# Shaping a nanobody against a Rhodoferax protein

The target is a carboxymuconolactone decarboxylase family protein from Rhodoferax sediminis. Nothing here was measured: every structure and outcome comes from computational prediction.

Target sequence: MSSARTHRRAACLRGTPAQLLHGVPIDRHSKLRSNQMTLTSTSDSARVYKNVPQLARIREQVLLGDVWKQPELAYRDRILVTLGVLAAGGKLDEMKVWMRRGVENGITLDELRGLVVQVTFYAGWPAGLAAGKAALELFEVEAK

Starting nanobody: EVQLVESGGGLVQAGGSLRLSCVASGITIRGRSMAWYRQPPGNERDWVATIEGDVSYDADSVKGRFTVSRDNAKNTLYLQMNSLEPEDTATYYCWDDWKIIWGQGTLVTVSS

Predicted complex (target, then binder):
């Protein structure tokens, strides 16, 4: 038996409780192992960051390292606010990324449907459709 | 429970090499945006390198010397550090961008 290497891990103890996912009946194997379909369909942002290192540094240090960690809004609530802004701007690829992150962190597909409806009325019908299109892979896996 | 556990740190002479590992559990790392950060003593945490899908990018201070990679079969993220300098002394942290979680960190000390 290895000696007590360490007794403390900096693990997130309650990052995404199962009940926050509302027991979505999505086939777990289909969602997690579907040939990386959802993960490989992410935006080309990494290629931009590789070619614009000033932006990469600021994103990592400030956006992710500070703004996303601030306590005034829970992570899932920050994702919902971010999705609303992205929908208003028609940013389809970024919406797909943040919807998948949201689902991993407790946002339900029904809440995404509510977001589509809300955005339609406050940012316009085309913005609502863009949000709906961004969620199609999630909605259609559930339907199967 | 999602956990990231870093290992591989230690004391190394300037000019040396070291490979850090970050074993993930509770998530599958294939394709995800994951990164290494470091916190030098008495300083703020600095970004080192990120990998998403097959694309990686890194901070100017480590360009050409450090390489981020992953082994999907072992669910492990790596940081290969070559040509180490005393300024690389820091606690190194594994980061998962999707869950916004950190590991506990592993200390790297580079002596002249």
């Amino acid at each position: 038996m290895s000696s007590a290497r360490t007794h403390r891990r900096a693990a997130c103890l309650r990052g995404t409780p199962a009940q926050l996912l509302h027991g979505v009946p999505i086939d777990r194997h289909s969602k997690l192992r579907s040939n990386q379909m959802t993960l490989t369909s992410t935006s080309d942002s990494a290629r931009v960051y590789k070619n614009v290192p000033q932006l990469a540094r600021i994103r990592e240090q400030v956006l992710l390292g500070d703004v996303w960690k601030q306590p005034e809004l829970a992570y899932r609530d920050r994702i919902l606010v971010t999705l609303g802004v992205l929908a208003a701007g028609g940013k389809l690829d970024e919406m797909k990324v943040w919807m998948r992150r949201g689902v991993e962190n407790g946002i339900t597909l029904d809440e995404l449907r509510g977001l589509v409806v809300q955005v339609t009325f406050y940012a316009g019908w085309p913005a609502g459709l863009a949000a709906g299109k961004a969620a199609l892979e999630l909605f259609e896996v559930e339907a199967k | 429970e999602v956990q990231l556990v870093e290992s591989g740190g230690g004391l190394v002479q300037a000019g040396g090499s070291l490979r850090l590992s970050c074993v993930a559990s509770g998530i599958t790392i294939r394709g995800r945006s994951m990164a290494w950060y470091r916190q030098p003593p008495g300083n703020e945490r600095d970004w080192v390198a990120t990998i998403e899908g097959d694309v990686s990018y890194d901070a100017d201070s480590v360009k050409g010397r450090f390489t981020v990679s992953r082994d999907n079969a072992k669910n492990t993220l790596y940081l290969q550090m070559n040509s180490l300098e005393p300024e690389d002394t820091a606690t190194y942290y594994c980061w998962d961008d999707w869950k916004i979680i950190w590991g506990q960190g592993t200390l790297v000390t580079v002596s002249s």

Numbering runs sequentially along each chain, without an antibody scheme.

The nanobody starts against a largely helical surface. Its CDR2 loop lays Val55 and Tyr57 over target Ala46 and Lys50, while its Tyr37, Thr50 and Tyr57 hydrogen-bond to target Glu60. In CDR3, Asp97 pairs with target Arg59 and Arg101, and Trp98 rests against target Arg101 and Glu104. Arg32 in CDR1 forms a salt bridge with that same Glu104.

Each trial makes replacements in the nanobody and is compared with the incumbent, the best design so far.

## CDR2 and the helical face

Trial 1: what do Glu52→His, Ser56→Thr and Tyr57→Phe do to CDR2?

Prediction: binding is reduced. His52 still touches target Ala46, and Thr56 gains a backbone hydrogen bond with target Lys50. Phe57 keeps the ring contacts but lacks the hydroxyl that bonded to target Glu60. That loss may matter, although the three effects cannot be separated.

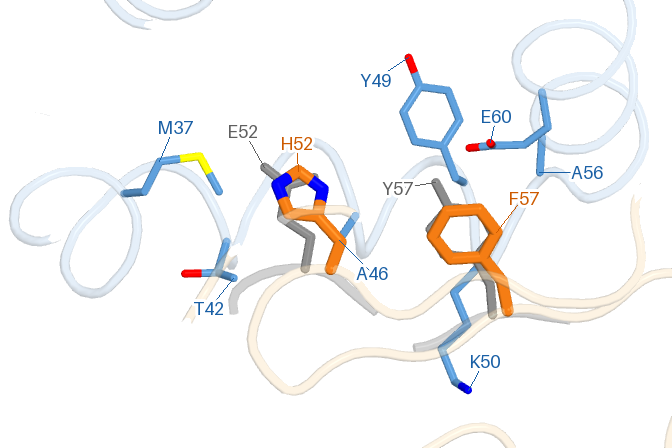
Tyr57→Phe and Glu52→His near target Ala46, Lys50 and Glu60, with old side chains gray, new ones orange and target residues blue. In every panel, a dashed line is a polar contact in that particular model; the text follows the consensus of the predictions, so the two can differ.

Trial 2: how does Val55→Phe with Tyr57→Gln and, in CDR3, Trp98→Asn fare?

Prediction: the set is severely damaging. No reliable binding arrangement emerges, so the new contacts are unknown. Two aromatic side chains with broad target contacts disappear together, and no single replacement can be blamed.

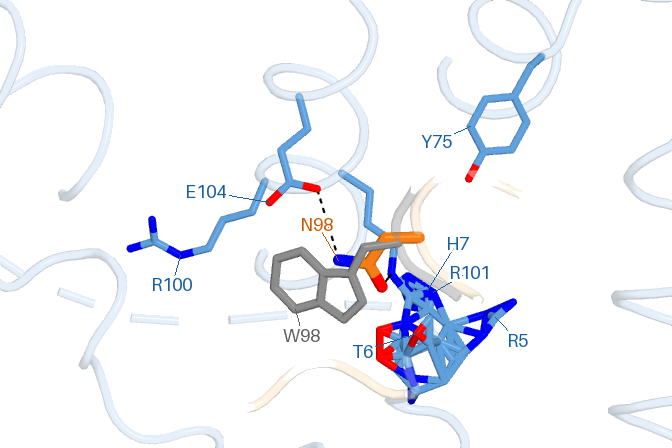
Trp98→Asn beside target Tyr75, Arg101 and Glu104.

## CDR1 and the edge at target Tyr75

Trial 3: what follows from reversing a CDR1 charge with Arg30→Glu?

Prediction: binding is essentially unchanged, and the incumbent stays. The arginine only grazed target Leu39. The glutamate hydrogen-bonds to target Gln36 as the nanobody repositions, but this position appears peripheral.

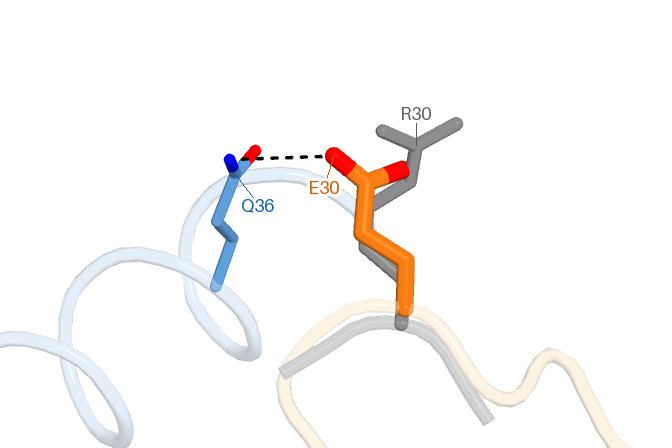
Arg30→Glu beside target Gln36.

Trial 4: what about Ile100→Trp in CDR3?

Prediction: it is tolerated, without displacing the incumbent. Isoleucine touched target Tyr75, and the larger ring also reaches target Leu64 and Trp68 in a shifted complex. Wider contact alone brings no evident gain.

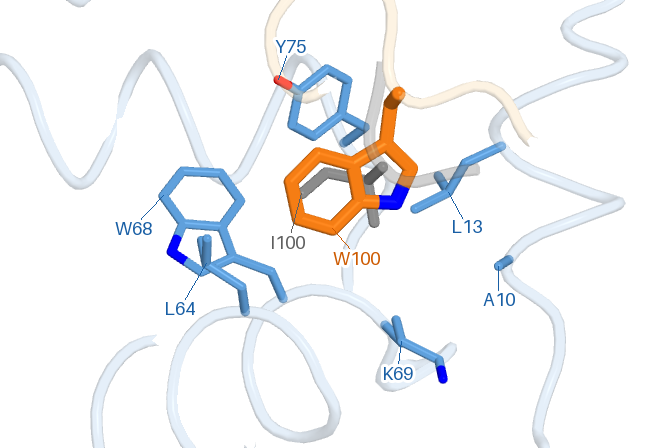
Ile100→Trp among target Leu64, Trp68 and Tyr75.

Trial 5: what happens when Arg30→Glu joins Thr50→Asn in CDR2 and Ile100→Gln?

Prediction: binding is improved, and all three enter the incumbent. Gln100 still leans on target Tyr75 and adds a hydrogen bond to it. Asn50 preserves the bond to target Glu60, while Glu30 makes no lasting contact. As the nanobody resettles, its Tyr57 loses the bond to target Glu60 and its Glu52 gains a salt bridge with target Arg59. The new polar pairings may explain the gain, but the credit belongs to the set.

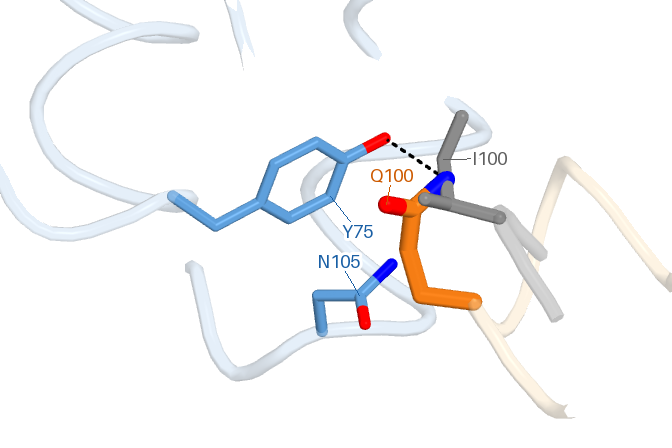
Ile100→Gln near target Tyr75 and Asn105.

## CDR3 and target Arg101

Trial 6: what is the effect of Glu30→Ala, Trp98→Gln and Lys99→Tyr?

Prediction: binding is sharply reduced, with no dependable complex to inspect. Trp98 had covered target Arg100, Arg101 and Glu104, and Lys99 had bonded to the backbone of that glutamate. Since Glu30 had no lasting contact, the CDR3 replacements are the likelier causes.

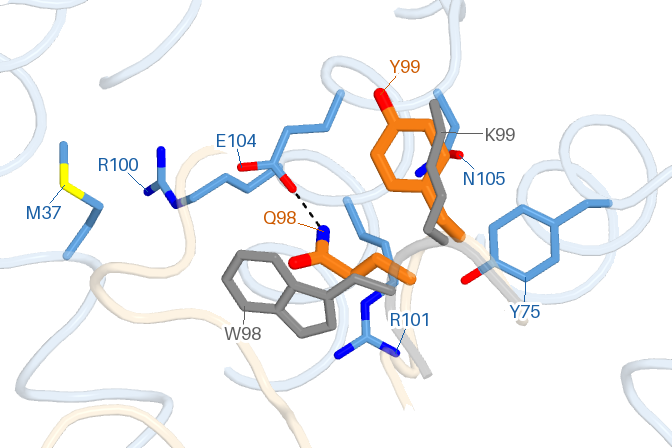
Trp98→Gln and Lys99→Tyr near target Arg101, Glu104 and Asn105.

Trial 7: how does Asp97→Leu, on its own, change things?

Prediction: it is advantageous, and Leu97 joins the incumbent. Aspartate formed a salt bridge with target Arg101. Leucine instead nestles against that arginine and target Leu64, with a backbone hydrogen bond to target Tyr75. Arginine has a hydrocarbon stem as well as a charged tip, so this spot may reward nonpolar contact more than charge pairing.

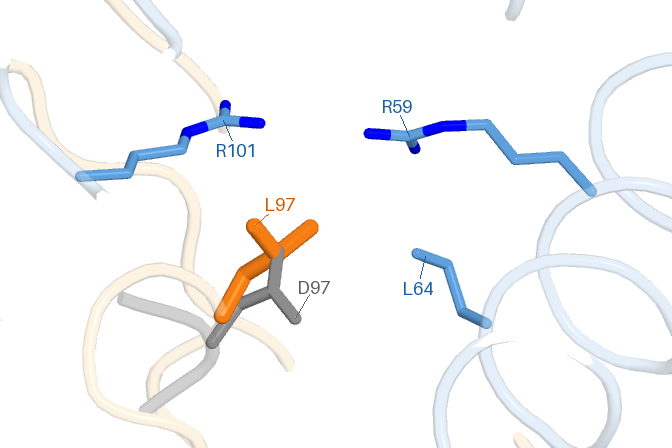
Asp97→Leu among target Arg59, Leu64 and Arg101.

Trial 8: what comes of Gly26→Gln and Thr28→Ile in CDR1, together with Trp98→Asp?

Prediction: binding is improved, and all three are carried forward. Two previously idle positions engage: Gln26 makes a backbone hydrogen bond with target Arg9, and Ile28 meets target Lys31. Asp98 gives up the tryptophan's contact with target Glu104, keeps the backbone bond with target Asn105 and forms a salt bridge with target Arg101. With position 97 now nonpolar, its neighbour plausibly supplies the complementary charge, though no replacement is isolated. The gain comes even though the binder's Asp96 now lies near the like-charged target Glu104.

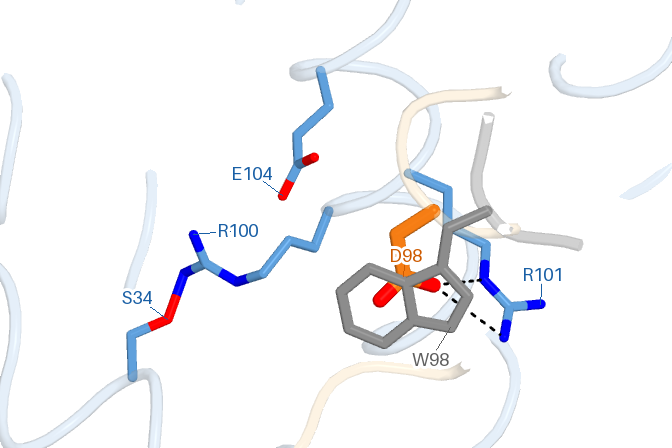
Trp98→Asp near target Arg100, Arg101 and Glu104.

## Binder position 57 and the surrounding loops

Trial 9: what does Tyr57→Val do alone?

Prediction: it is strongly damaging. Tyrosine spanned target Ala46, Tyr49, Lys50 and Ala56 and, in this incumbent, hydrogen-bonded to target Arg59. Valine reaches only Tyr49 and Lys50, and the altered fit brings the binder's Glu52 close to target Glu60, a like charge. A short side chain apparently cannot fill this site.

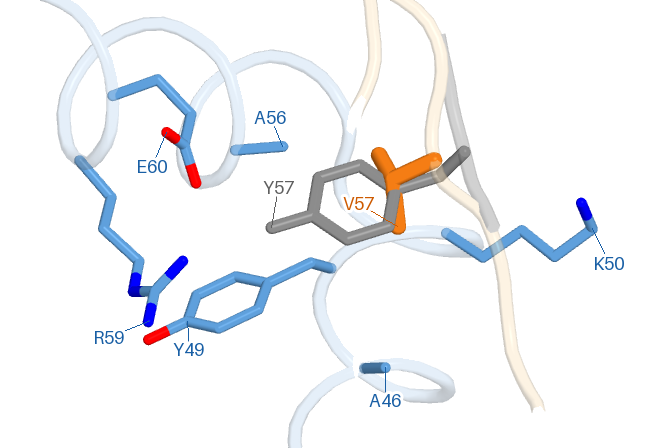
Tyr57→Val near target Ala46, Tyr49, Lys50, Ala56 and Arg59.

Trial 10: how do Gly31→Pro in CDR1, Tyr57→Trp and Gln100→Tyr fare?

Prediction: binding is greatly reduced. Pro31 gains contacts with target Thr42 and Arg100. However, Trp57 misses target Ala56 and the bond to target Arg59, while Tyr100 touches target Tyr75 without bonding to it. The binder's Glu52 also loses its salt bridge. Added bulk seems a poor substitute for these polar links.

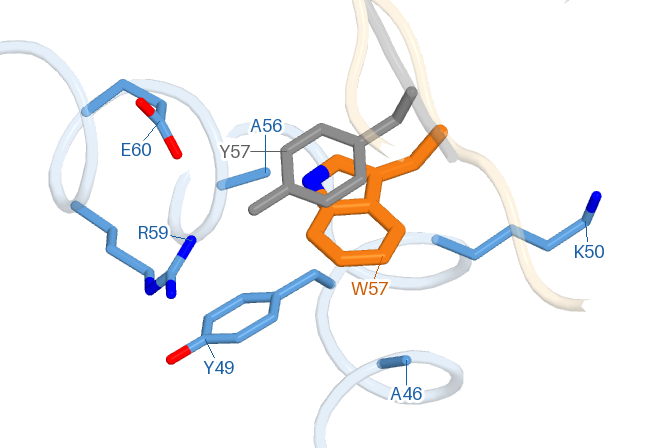
Tyr57→Trp near target Ala46, Tyr49, Lys50 and Arg59.

Trial 11: what about Ile28→Thr, Glu30→Arg and Gln100→Arg?

Prediction: the set is tolerated, and the incumbent stands. Thr28 lets go of target Lys31, position 30 stays unengaged, and Arg100 in the binder touches target Tyr75 without the hydrogen bond. These contacts therefore look dispensable, unless opposing effects cancel.

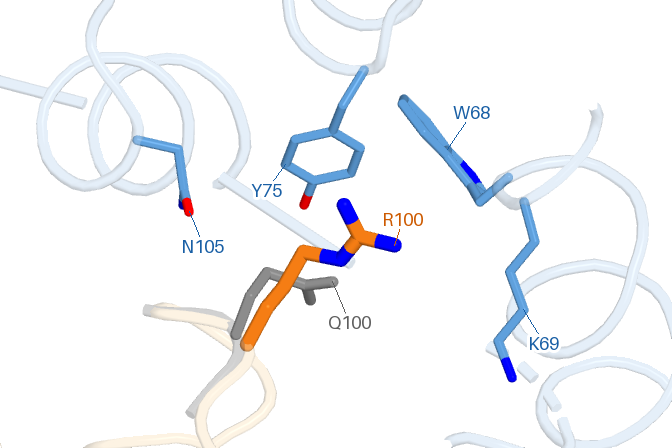
Gln100→Arg near target Trp68, Lys69 and Tyr75.

Trial 12: what results from Tyr57→Ile, Leu97→Asp and Gln100→Asn?

Prediction: binding is drastically reduced, and no credible complex forms. The set removes the tyrosine ring, the leucine contact with target Leu64 and the glutamine that reached target Tyr75. Trials 7 and 9 make the first two the main suspects.

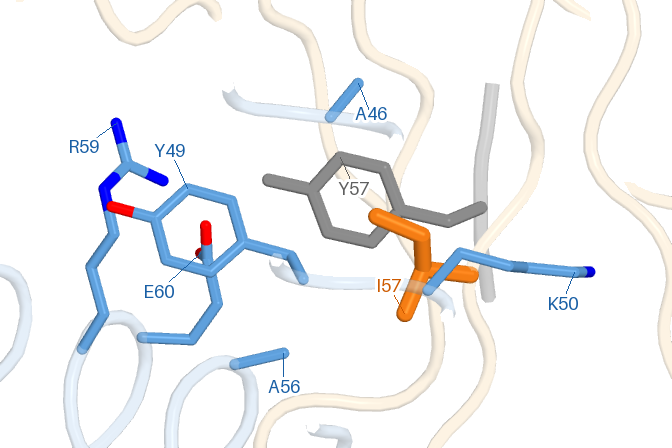
Tyr57→Ile near target Ala46, Tyr49, Lys50 and Ala56.

## The CDR2 turn and the charged contacts

Trial 13: how do Ile27→Leu in CDR1, with Gly53→Arg and Val55→Ile in CDR2, affect the interface?

Prediction: together they are damaging. Position 27 stays out of contact, and Arg53 meets target Leu39, which glycine only brushed. Ile55 retains target Ala46 and Arg47 but loses Ser43, as does the backbone bond from the binder's Asp54. Larger side chains may push this turn out of place.

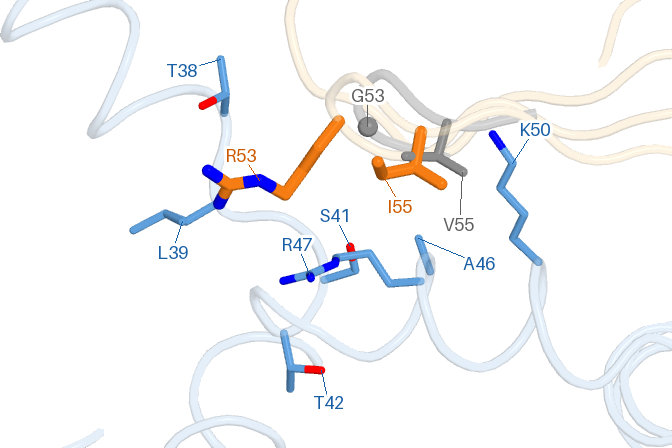
Val55→Ile and Gly53→Arg near target Leu39, Ala46 and Arg47.

Trial 14: what does Glu52→His do by itself?

Prediction: binding is heavily reduced. Histidine touches target Thr42 and Ala46 but cannot maintain the salt bridge with target Arg59. The nanobody moves, and its Tyr37 and Asp54 lose hydrogen bonds. An acidic side chain here appears to anchor the arrangement.

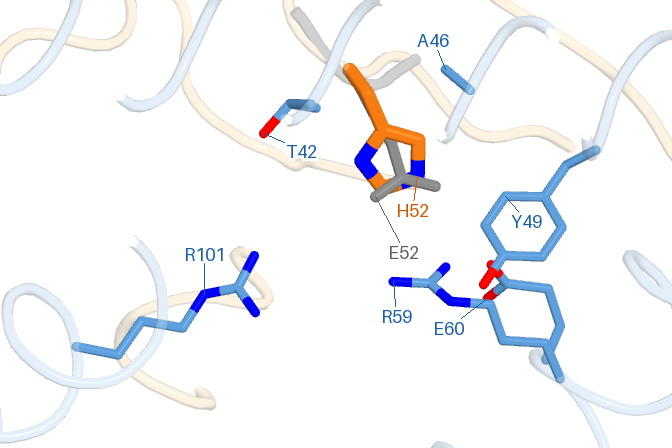
Glu52→His near target Thr42, Ala46 and Arg59.

Trial 15: what if Ile28→Thr, Asn50→Thr and Asp98→Trp restore three starting residues?

Prediction: the combination is highly damaging. Thr28 releases target Lys31, while Thr50 still bonds to target Glu60. Trp98 touches more of the target but forfeits the salt bridge with target Arg101. Because Thr28 was tolerated in trial 11, positions 50 and 98 are the more probable causes.

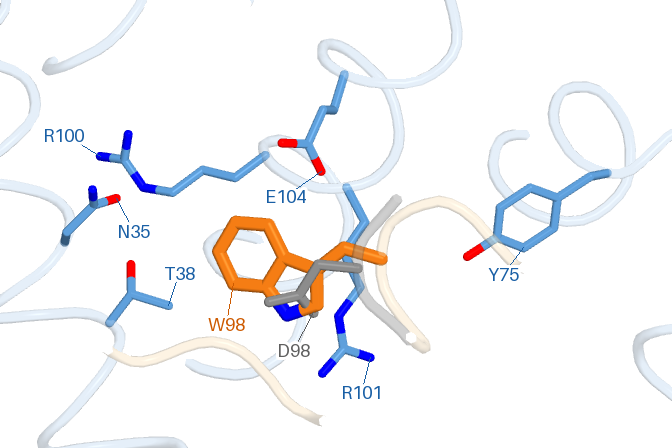
Asp98→Trp near target Thr38, Arg101 and Glu104.

## The resulting interface

The best design is the incumbent from trial 8, with predicted binding much improved over the start and a confidently modelled interface. It carries Gly26→Gln, Thr28→Ile, Arg30→Glu, Thr50→Asn, Asp97→Leu, Trp98→Asp and Ile100→Gln.

Final nanobody: EVQLVESGGGLVQAGGSLRLSCVASQIIIEGRSMAWYRQPPGNERDWVANIEGDVSYDADSVKGRFTVSRDNAKNTLYLQMNSLEPEDTATYYCWDLDKQIWGQGTLVTVSS

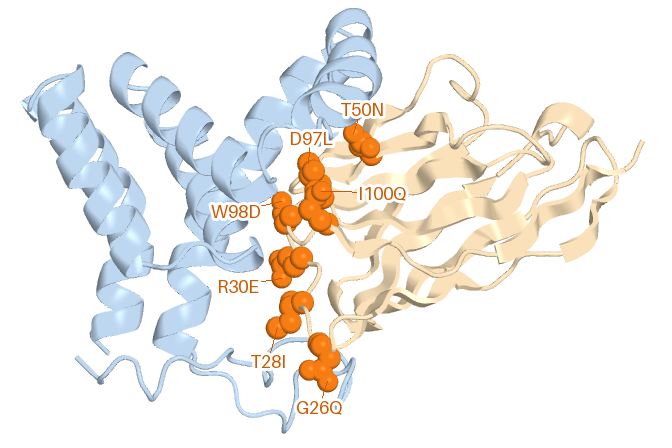
The final complex, with the target pale blue, the binder pale orange and side chains that differ from the start as orange spheres.

The predictions favor tyrosine at binder position 57, spanning the target's Ala46 to Ala56 surface, and glutamate at 52 to pair with target Arg59. They also favor leucine at 97, against target Leu64 and Arg101. Aspartate at 98 facing that arginine, and hydrogen-bond donors at 37 and 50 facing target Glu60, accompany the best design but were not tested alone. Binder positions 28, 30 and 100 look more forgiving.

The predictions argue against shrinking Tyr57, removing the charge at 52 and, less certainly, crowding binder positions 53 and 55. This target appears to want well-placed nonpolar contacts with acidic partners for its arginines, more than extra bulk.